The target was a bacterial CULT domain-containing protein.

Target sequence: MGGREASATRPAPRSARRAPPGGRESGGPQAGPGPGAARLAAEEPWIRCRACGAGVARGADRIAVGGRHRHRFANPYGIVFEIGCFAAADGCLAVGRPTEEFTWFSGHAWQVGVCAACRTHLGWRFASAAGGCFFGLILERLVEPPAA

Starting binder, an 85-residue minibinder: MSKNKIIQTVVKEIIKEMEKKGFSSKEEIEENKELFNEHRDEYIKIALKLIKENGVPEEEIEEFLEDALLVVHAIFTEGRPGKAQ

Folding the sequences together gives this model.
């Protein structure tokens, strides 16, 4: 019959979170990391999908577009999105046909971007005819890593 | 073919069908939402055909379908940019 101490699985000092069910990276977005493959220099600084916890983008990928990182736009329903701009977002899947119709960034065609693991709408991919692209990710649908 | 590539393919075809119904504004998006509901079985049939043609195992078909429909829903409801009211 069980001992009292055995029933208390004392996790680390970081209190357990009631995180949403974790998305499993089913082997999609984890392509080509640079630093020595298995070197554990630090935990990856993933910015994660709020709904499922999957890695979406990295802090190092933040960029400014039009002079700022953060932008506020509304869609036709009047929903206001605050987006952050990222040069890359490995965990965000662009879907649909690119179009410039009603684009928020002149000269850029947009595609809807969803979480590659759970399909939550996370933002848009914007691509210019000149070949540049970036992601506008809805900041309230992301979880920033805690400051180290 | 990866799951994400299959999802992209299915979504592209469903959106192509929806665009044939003529939505191009926020008012038309609202009207197309209603039309989408009327044609739901048709979109499901398109999705199932493409999922099966891409060799998805029987036990995973429902998961792929649900994922594709979630993406279509996002595009149809909130995913189109526009101007603030």
């Amino acid at each position: 019959m069980g001992g009292r101490e055995a029933s208390a699985t004392r996790p680390a000092p970081r209190s357990a979170r009631r995180a949403p069910p974790g998305g499993r990276e089913s082997g999609g977005p984890q392509a080509g990391p640079g630093p020595g493959a298995a070197r554990l220099a630090a935990e990856e600084p993933w910015i994660r999908c709020r709904a499922c916890g999957a890695g979406v983008a990295r802090g190092a990928d933040r960029i400014a577009v039009g002079g700022r990182h953060r932008h506020r736009f509304a869609n036709p329903y009047g929903i206001v999105f605050e987006i952050g701009c990222f040069a890359a977002a490995d965990g965000c899947l662009a879907v649909g046909r690119p179009t410039e119709e009603f684009t928020w960034f002149s000269g850029h065609a947009w595609q809807v971007g969803v979480c590659a693991a759970c399909r939550t709408h996370l933002g848009w991919r914007f691509a210019s005819a000149a070949g540049g692209c970036f992601f506008g990710l809805i900041l309230e649908r992301l979880v920033e890593p805690p400051a180290a | 073919m990866s799951k994400n590539k299959i999802i992209q393919t299915v979504v592209k075809e469903i959106i192509k069908e929806m665009e044939k119904k003529g939505f191009s504004s926020k008012e038309e998006i609202e009207e197309n939402k209603e039309l989408f509901n009327e044609h739901r079985d048709e979109y499901i049939k398109i999705a199932l055909k493409l999922i099966k043609e891409n060799g998805v195992p029987e036990e995973e078909i429902e998961e792929f379908l649900e994922d594709a429909l979630l993406v279509v829903h996002a595009i149809f409801t909130e995913g189109r940019p526009g101007k603030a009211q």

Every structure and binding outcome described here came from computational prediction, and none from measurement.

The first variant changed the binder's aspartate 67 to proline and glutamate 78 to arginine. Asp67, in the third helix, had formed a salt bridge with the target's Arg119. Glu78, in the following loop, had lain against the target's Phe81, hydrogen-bonded to Asn75 and His121, and paired with Arg141. Together, the substitutions were a large setback for predicted binding. The binder could not be placed reliably. Proline disrupts helices and arginine would face a like charge, so either could have been responsible.

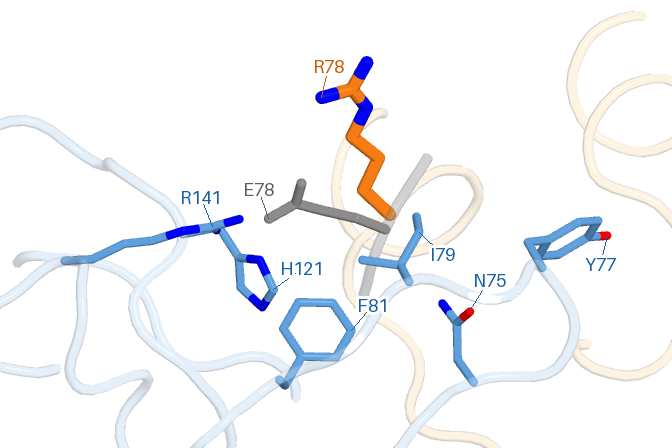
Glutamate 78 to arginine near the target's Phe81, His121 and Arg141, with the old side chain gray, the new one orange and target residues blue. Here and below, any dashes link polar atoms that lie close in one sampled model; the discussion ignores those that don't recur across predictions.

Next, the binder's asparagine 4 went to leucine. From the first helix, Asn4 had rested against the target's Leu93 and hydrogen-bonded to Arg119. The model said that leucine greatly weakened the interface. No dependable binding position emerged. Leucine is close to asparagine in size but its side chain cannot hydrogen-bond, which suggested that the amide mattered.

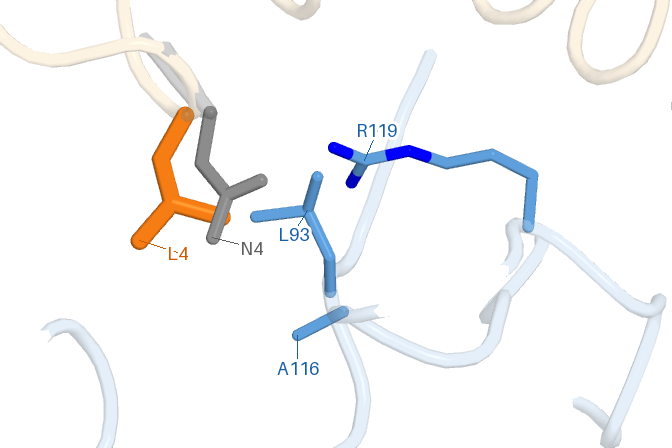
Asparagine 4 to leucine, laid onto the parent's pose, with the target's Leu93, Ala116 and Arg119.

Another variant combined aspartate 67 to asparagine with glycine 79 to glutamate. Asp67 had paired with the target's Arg119, and the backbone of Gly79, in the loop, had hydrogen-bonded to the target's Trp124. Once both were introduced, the predicted interaction weakened sharply. Again the binder's placement was uncertain. A large charged group in place of glycine may have been hard to accommodate, but its effect could not be separated from the loss of charge at 67.

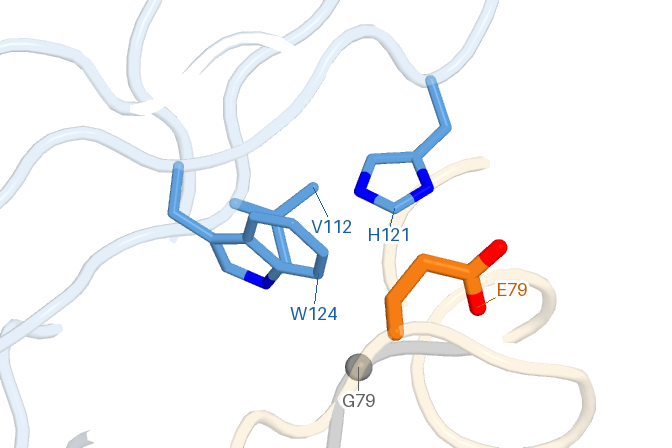
Glycine 79 to glutamate, with the target's Val112, His121 and Trp124.

In the same binder loop, threonine 77 went to serine. Thr77 had only grazed the target's Asn75 and Tyr77. For this variant, the computed strength of binding shrank. Serine still brushed Tyr77, and the binder's Lys26 gained contact with the target's Phe102. These small changes did not explain the loss, though threonine's branch may have helped shape the loop.

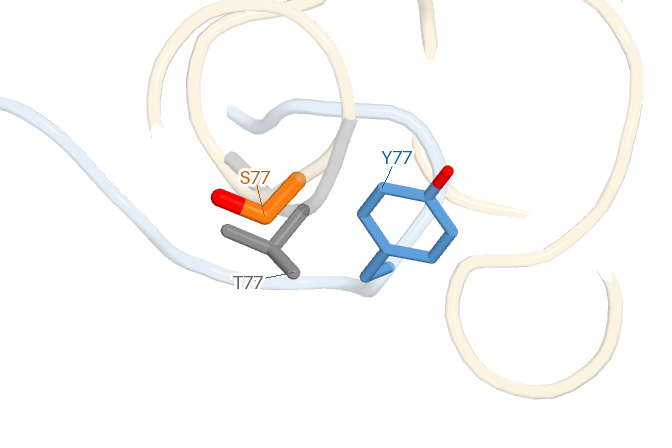
Threonine 77 to serine beside the target's Tyr77.

Then came asparagine 4 to aspartate, replacing the amide that had touched the target's Leu93 and bonded to Arg119. Relative to the parent, predicted affinity was greatly lowered. Aspartate kept the Leu93 contact and even formed a salt bridge with Arg119, but the binder shifted on the target. The site seemed to prefer a neutral amide, which can donate hydrogen bonds as well as accept them.

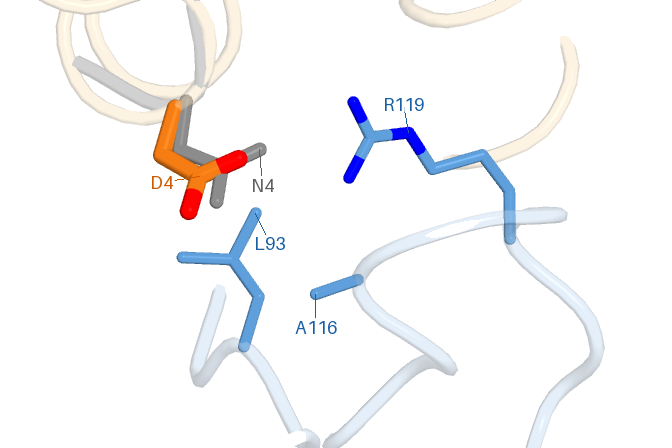
Asparagine 4 to aspartate, with the parent laid onto the new pose and the target's Leu93, Ala116 and Arg119.

Glycine 79 to alanine added just a methyl group where the binder's backbone had bonded to the target's Trp124. This variant's modelled binding was far weaker than the parent's. The bond survived, and alanine met the target's Val112 and His121. The binder's Ile29 and Arg80 also gained contacts, but its Glu78 came away from the target's Phe81. Probably the loop needed glycine's small size or backbone freedom to seat properly, which would also fit the result with glutamate.

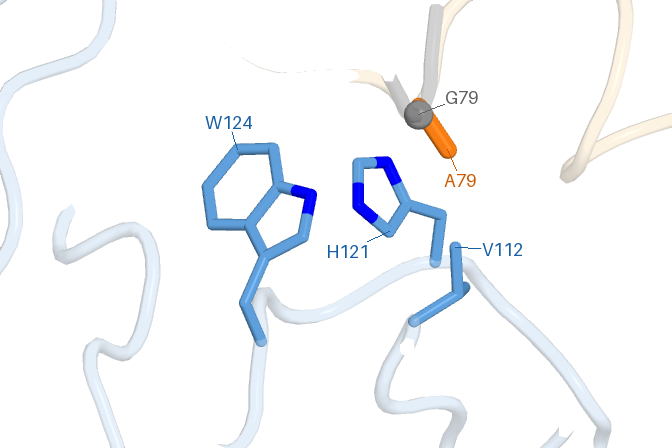
Glycine 79 to alanine among the target's Val112, His121 and Trp124.

In the binder's third helix, valine 71 went to isoleucine. Val71 had nestled against the target's Val95, Val114 and Arg119. The substitution was a neutral change for predicted binding. Isoleucine touched the same residues, so this largely hydrophobic patch apparently had room for an extra carbon without rewarding it. Valine stayed.

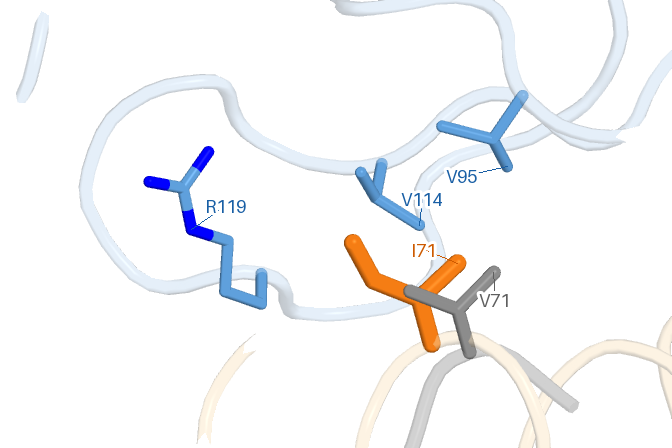
Valine 71 to isoleucine, with the target's Val95, Val114 and Arg119.

Glutamate 78 to serine shortened the binder residue that had engaged the target's Asn75, Phe81, His121 and Arg141. According to the model, it weakened the interface severely. Serine only skimmed Phe81, His121 and Trp124, the binder moved, and its Val71 lost the target's Val114. Glutamate's reach and negative charge had probably anchored the loop.

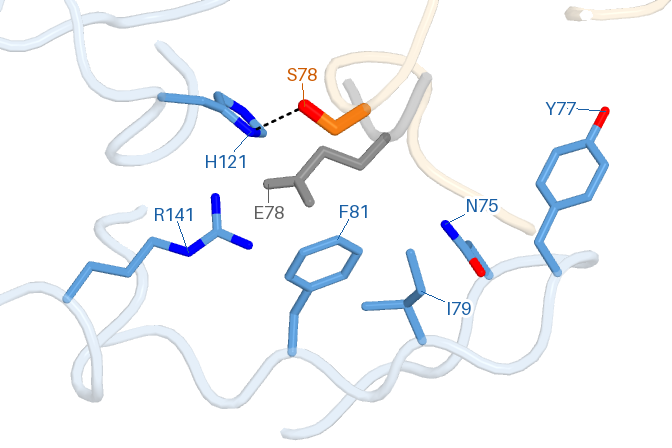
Glutamate 78 to serine, with the target's Asn75, Phe81, His121 and Arg141.

Near the binder's C-terminus, lysine 83 went to valine. Lys83 had made only glancing contact with the target's Asn75. With valine in place, the predicted interaction weakened. The new side chain lightly touched the target's Ala74, Asn75 and Pro76, and the binder's Gly82 gained a backbone hydrogen bond with the target's Phe102. The contacts offered no clear reason for the decline.

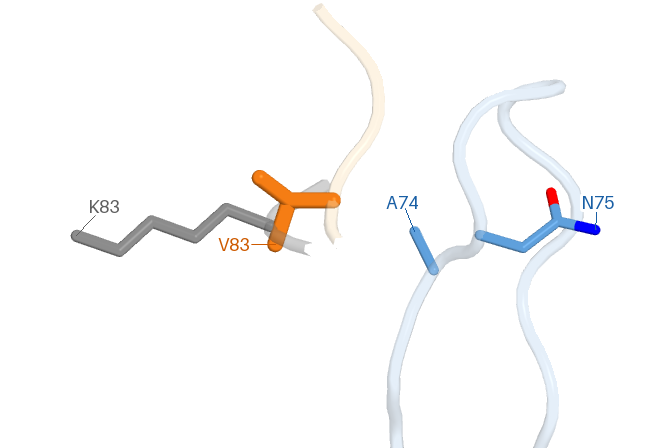
Lysine 83 to valine near the target's Ala74 and Asn75.

Lysine 12 to glutamate reversed a charge in the binder's first helix, where Lys12 had made no consistent contact with the target. For this variant, the predicted strength of binding grew. Glu12 came just within reach of the target's Arg97. No salt bridge was evident, so the likely benefit was a looser electrostatic one, with an acid now near that arginine. This variant became the parent.

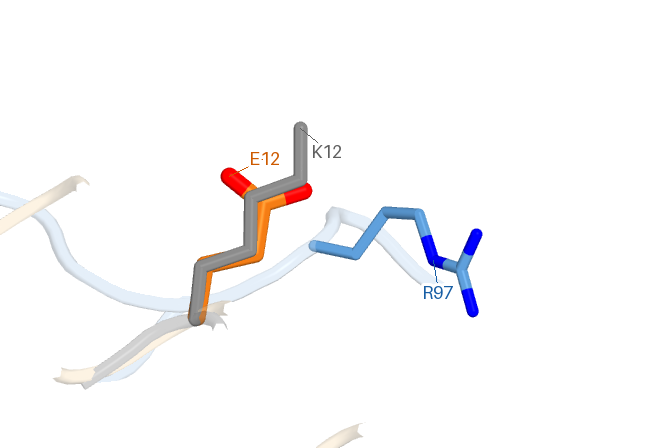
Lysine 12 to glutamate near the target's Arg97.

On that background, asparagine 4 to tyrosine was paired with glutamate 27 to leucine. Asn4 had engaged the target's Leu93 and Arg119, while Glu27, in the loop after the first helix, had leaned on the target's Tyr77. Computed affinity fell far below the parent's. Tyr4 kept Leu93 but made no bond to Arg119, and Leu27 scarcely reached Tyr77. The binder's Gln8 lost both Leu93 and its hydrogen bond to the backbone of the target's Ala94, although Gly82 gained a bond to Trp104. The bulky ring may have displaced the first helix, but the leucine could also have contributed.

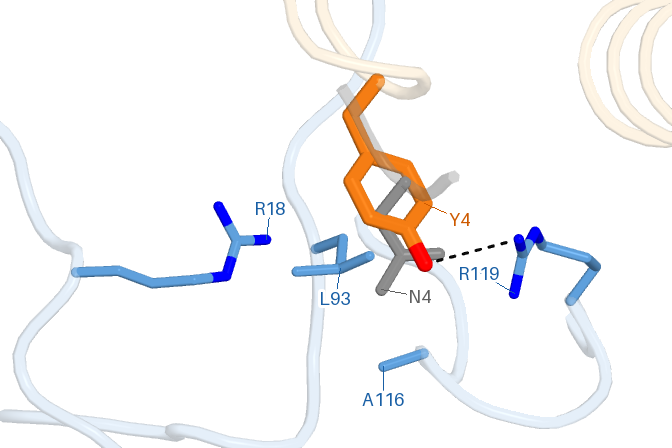
Asparagine 4 to tyrosine, with the target's Arg18, Leu93, Ala116 and Arg119.

Asparagine 4 to glutamine lengthened by one carbon the side chain that had met the target's Leu93 and Arg119. This variant was predicted to bind much more weakly than the parent. Glutamine lay against Leu93 and Ala116, but the hydrogen bond to Arg119 was gone. Taken with leucine, aspartate and tyrosine, this suggested that the position needed a neutral amide at precisely asparagine's length.

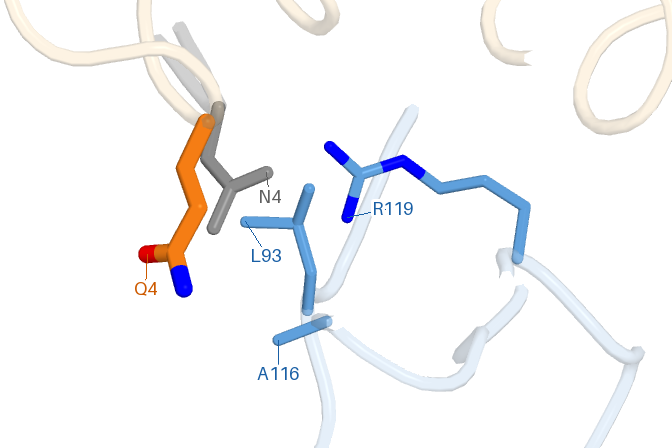
Asparagine 4 to glutamine, with the target's Leu93, Ala116 and Arg119.

The next variant carried valine 11 to serine and aspartate 67 to glutamine. Val11, in the first helix, had brushed the target's Val95, and Asp67 had been salt-bridged to Arg119. The pair made little difference to modelled binding and was not kept. Ser11 still brushed Val95, and Gln67 lay along Arg119 and hydrogen-bonded to it. The binder's Asn4 and Glu12 gained hydrogen bonds to the target's backbone at Ala116 and Gly96, respectively, while Val71 lost Val114. In this combination at least, a neutral partner for Arg119 appeared sufficient.

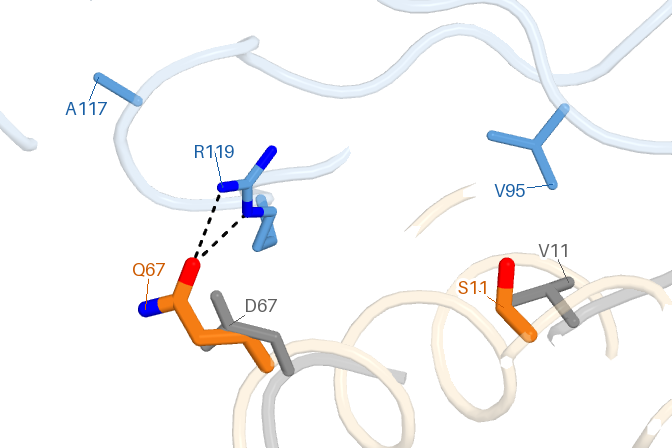
Aspartate 67 to glutamine and valine 11 to serine, with the target's Val95, Ala117 and Arg119.

Isoleucine 7 to leucine came together with aspartate 67 to arginine. Ile7, in the first helix, had lightly touched the target's Arg119, the same residue that Asp67 paired with. The model indicated a much weaker interface. Leu7 grazed the target's Leu93 instead, and Arg67 pressed against Arg119, positive against positive. Repulsion was the most plausible cause, although neither substitution was tested alone.

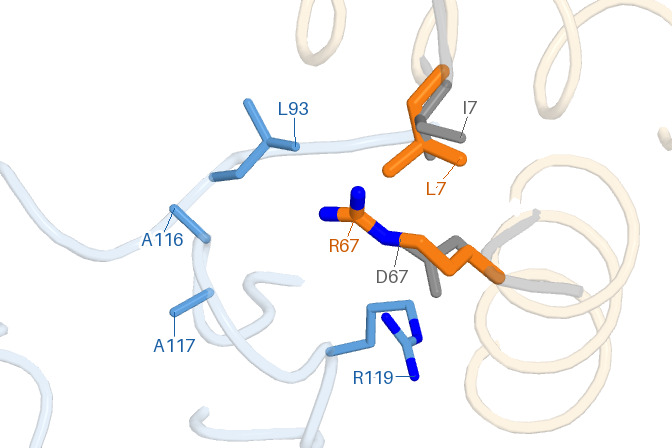
Aspartate 67 to arginine and isoleucine 7 to leucine, with the target's Leu93, Ala116, Ala117 and Arg119.

Glutamate 78 to serine was then tried in the parent carrying Glu12, where Glu78 had contacted the target's Phe81, His121 and Arg141. Once serine was introduced, the predicted interaction weakened, though less drastically than before. This time serine hydrogen-bonded to His121, and the binder's Ile29 and Arg80 reached the target's Tyr77. But the Arg141 salt bridge was lost, and Val71 again left Val114. A short hydroxyl seemed unable to stand in for the longer acid.

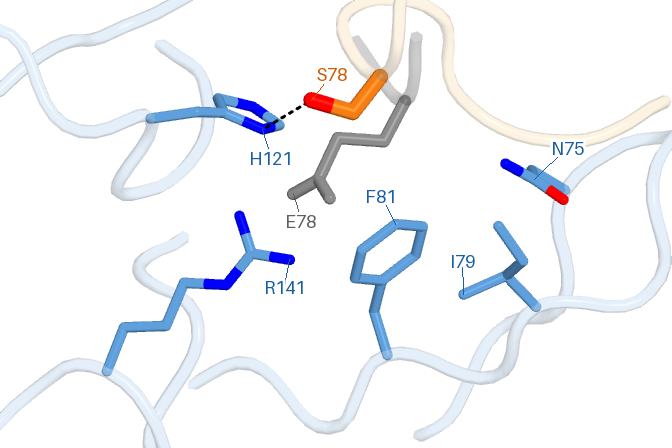
Glutamate 78 to serine in the Glu12 background, with the target's Asn75, Phe81, His121 and Arg141.

Further along the binder's loop, proline 81 went to methionine. Pro81 had sat against the target's Trp104 and Trp110. For the methionine variant, the computed strength of binding increased. The binder shifted, and Met81 kept both tryptophans while also reaching the target's Phe102, Thr103, Trp124 and Phe126. The binder's Ile29 settled against the target's Tyr77. A long, flexible, sulfur-containing side chain suits aromatic rings, and it probably filled this pocket more completely than proline had. This became the new parent.

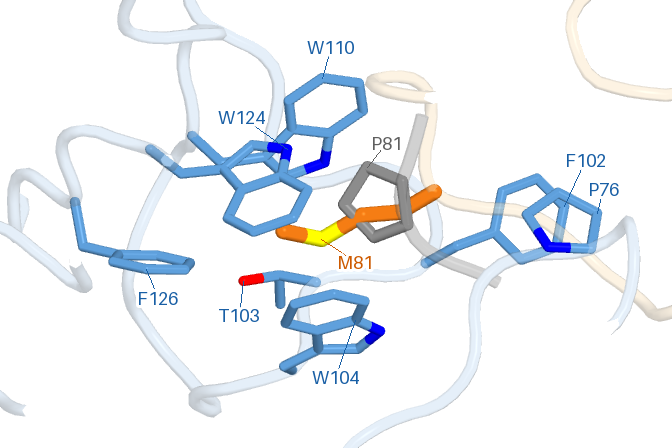
Proline 81 to methionine among the target's Phe102, Trp104, Trp110, Trp124 and Phe126.

Aspartate 67 to glutamate extended the binder's acid that had paired with the target's Arg119. Relative to the parent, predicted affinity was neither raised nor lowered. The salt bridge persisted, and the binder's Glu78 gained closer contact with the target's His121. Arginine's flexibility presumably let it meet an acid of either length. Aspartate was retained.

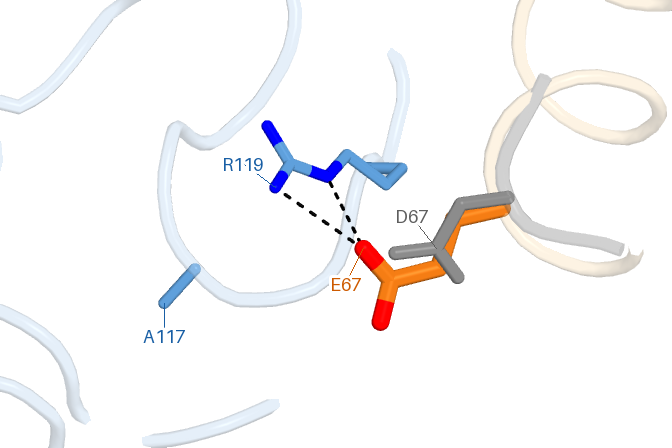
Aspartate 67 to glutamate, with the target's Ala117 and Arg119.

Glutamate 27 to lysine was combined with isoleucine 75 to tryptophan. In this parent, Glu27 had only skimmed the target's Tyr77, and Ile75, in the third helix, had rested on the target's Val95 and Val112. The variant's modelled binding was stronger than the parent's. Lys27 made no lasting contact, and Trp75 lay on Val112 but not Val95. The binder shifted, bringing its Ser25 into a hydrogen bond with the target's Glu101, its Ile29 against Pro76 and its Thr77 against Tyr77. The gain may have come from this reseating, and neither substitution could be credited alone. Both were carried forward.

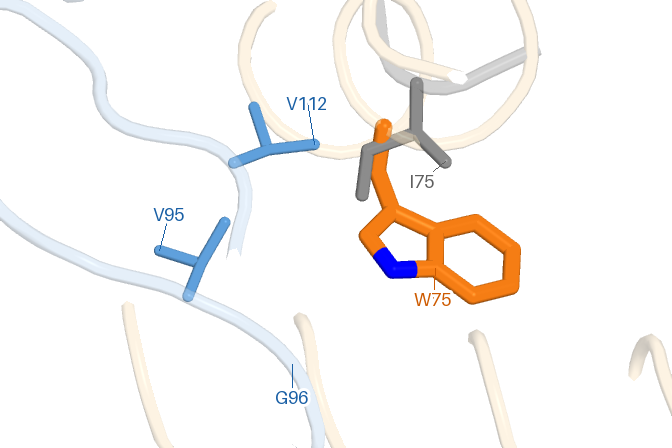
Isoleucine 75 to tryptophan, with the target's Val95, Gly96 and Val112.

Glutamate 66 to lysine reversed a charge in the binder's third helix, at a position with no regular target contact. It was a neutral change for predicted binding. Lysine also stayed clear of the target, which probably explained the tolerance, although the binder's Ser25 and Gln85 lost their hydrogen bonds to the target's Glu101 and Pro76. The parent was kept.

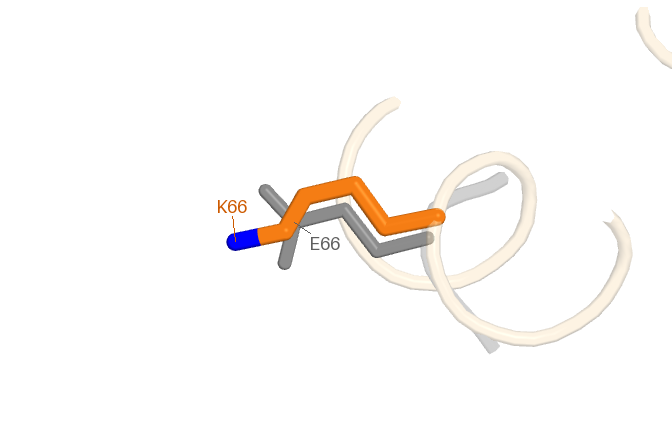
Glutamate 66 to lysine, with no target residue close enough to be drawn.

The best design overall therefore carried lysine 12 to glutamate, glutamate 27 to lysine, isoleucine 75 to tryptophan and proline 81 to methionine. It was predicted to bind far better than the starting binder, with a confidently modelled interface.

Its sequence was: MSKNKIIQTVVEEIIKEMEKKGFSSKKEIEENKELFNEHRDEYIKIALKLIKENGVPEEEIEEFLEDALLVVHAWFTEGRMGKAQ

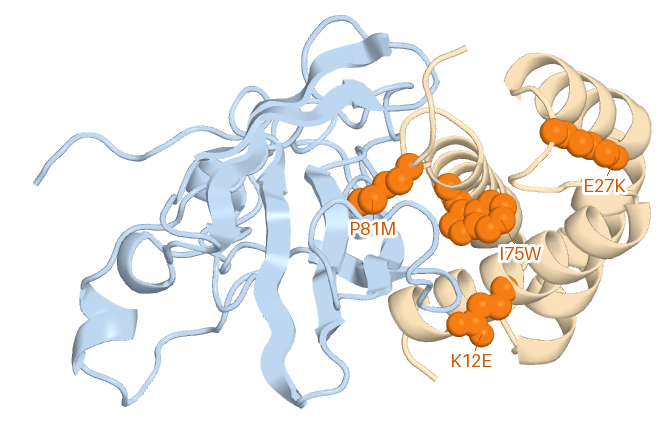
The whole final complex, with the target pale blue, the binder pale orange and the side chains that differ from the start as orange spheres.

For this target, the predictions favored a binder anchored by two helices and the C-terminal loop. In the first helix, they favored asparagine at 4, which met the target's Leu93 and hydrogen-bonded to Ala116 and Arg119, with Gln8 bonding to the backbone of Ala94 and an acid at 12 near Arg97. In the third helix, position 67 suited an acid, or possibly glutamine, facing the target's Arg119. Position 71 suited valine or isoleucine against the target's Val95 and Val114, and tryptophan at 75, tested only alongside Lys27, covered Val112. In the loop, the predictions favored glutamate at 78 for the target's His121 and Arg141, glycine at 79 beside Trp124, and a long hydrophobic methionine at 81 in the aromatic pocket.

They argued against replacing the binder's Asn4 even with a close relative, shortening Glu78 or adding a side chain at 79. Serine at 77 and valine at 83 were also disfavored, despite their slight contacts. Proline at 67 and arginine at 67 or 78 looked risky, though each was seen only in combination. A new salt bridge or extra contacts did not by themselves signal better predicted binding.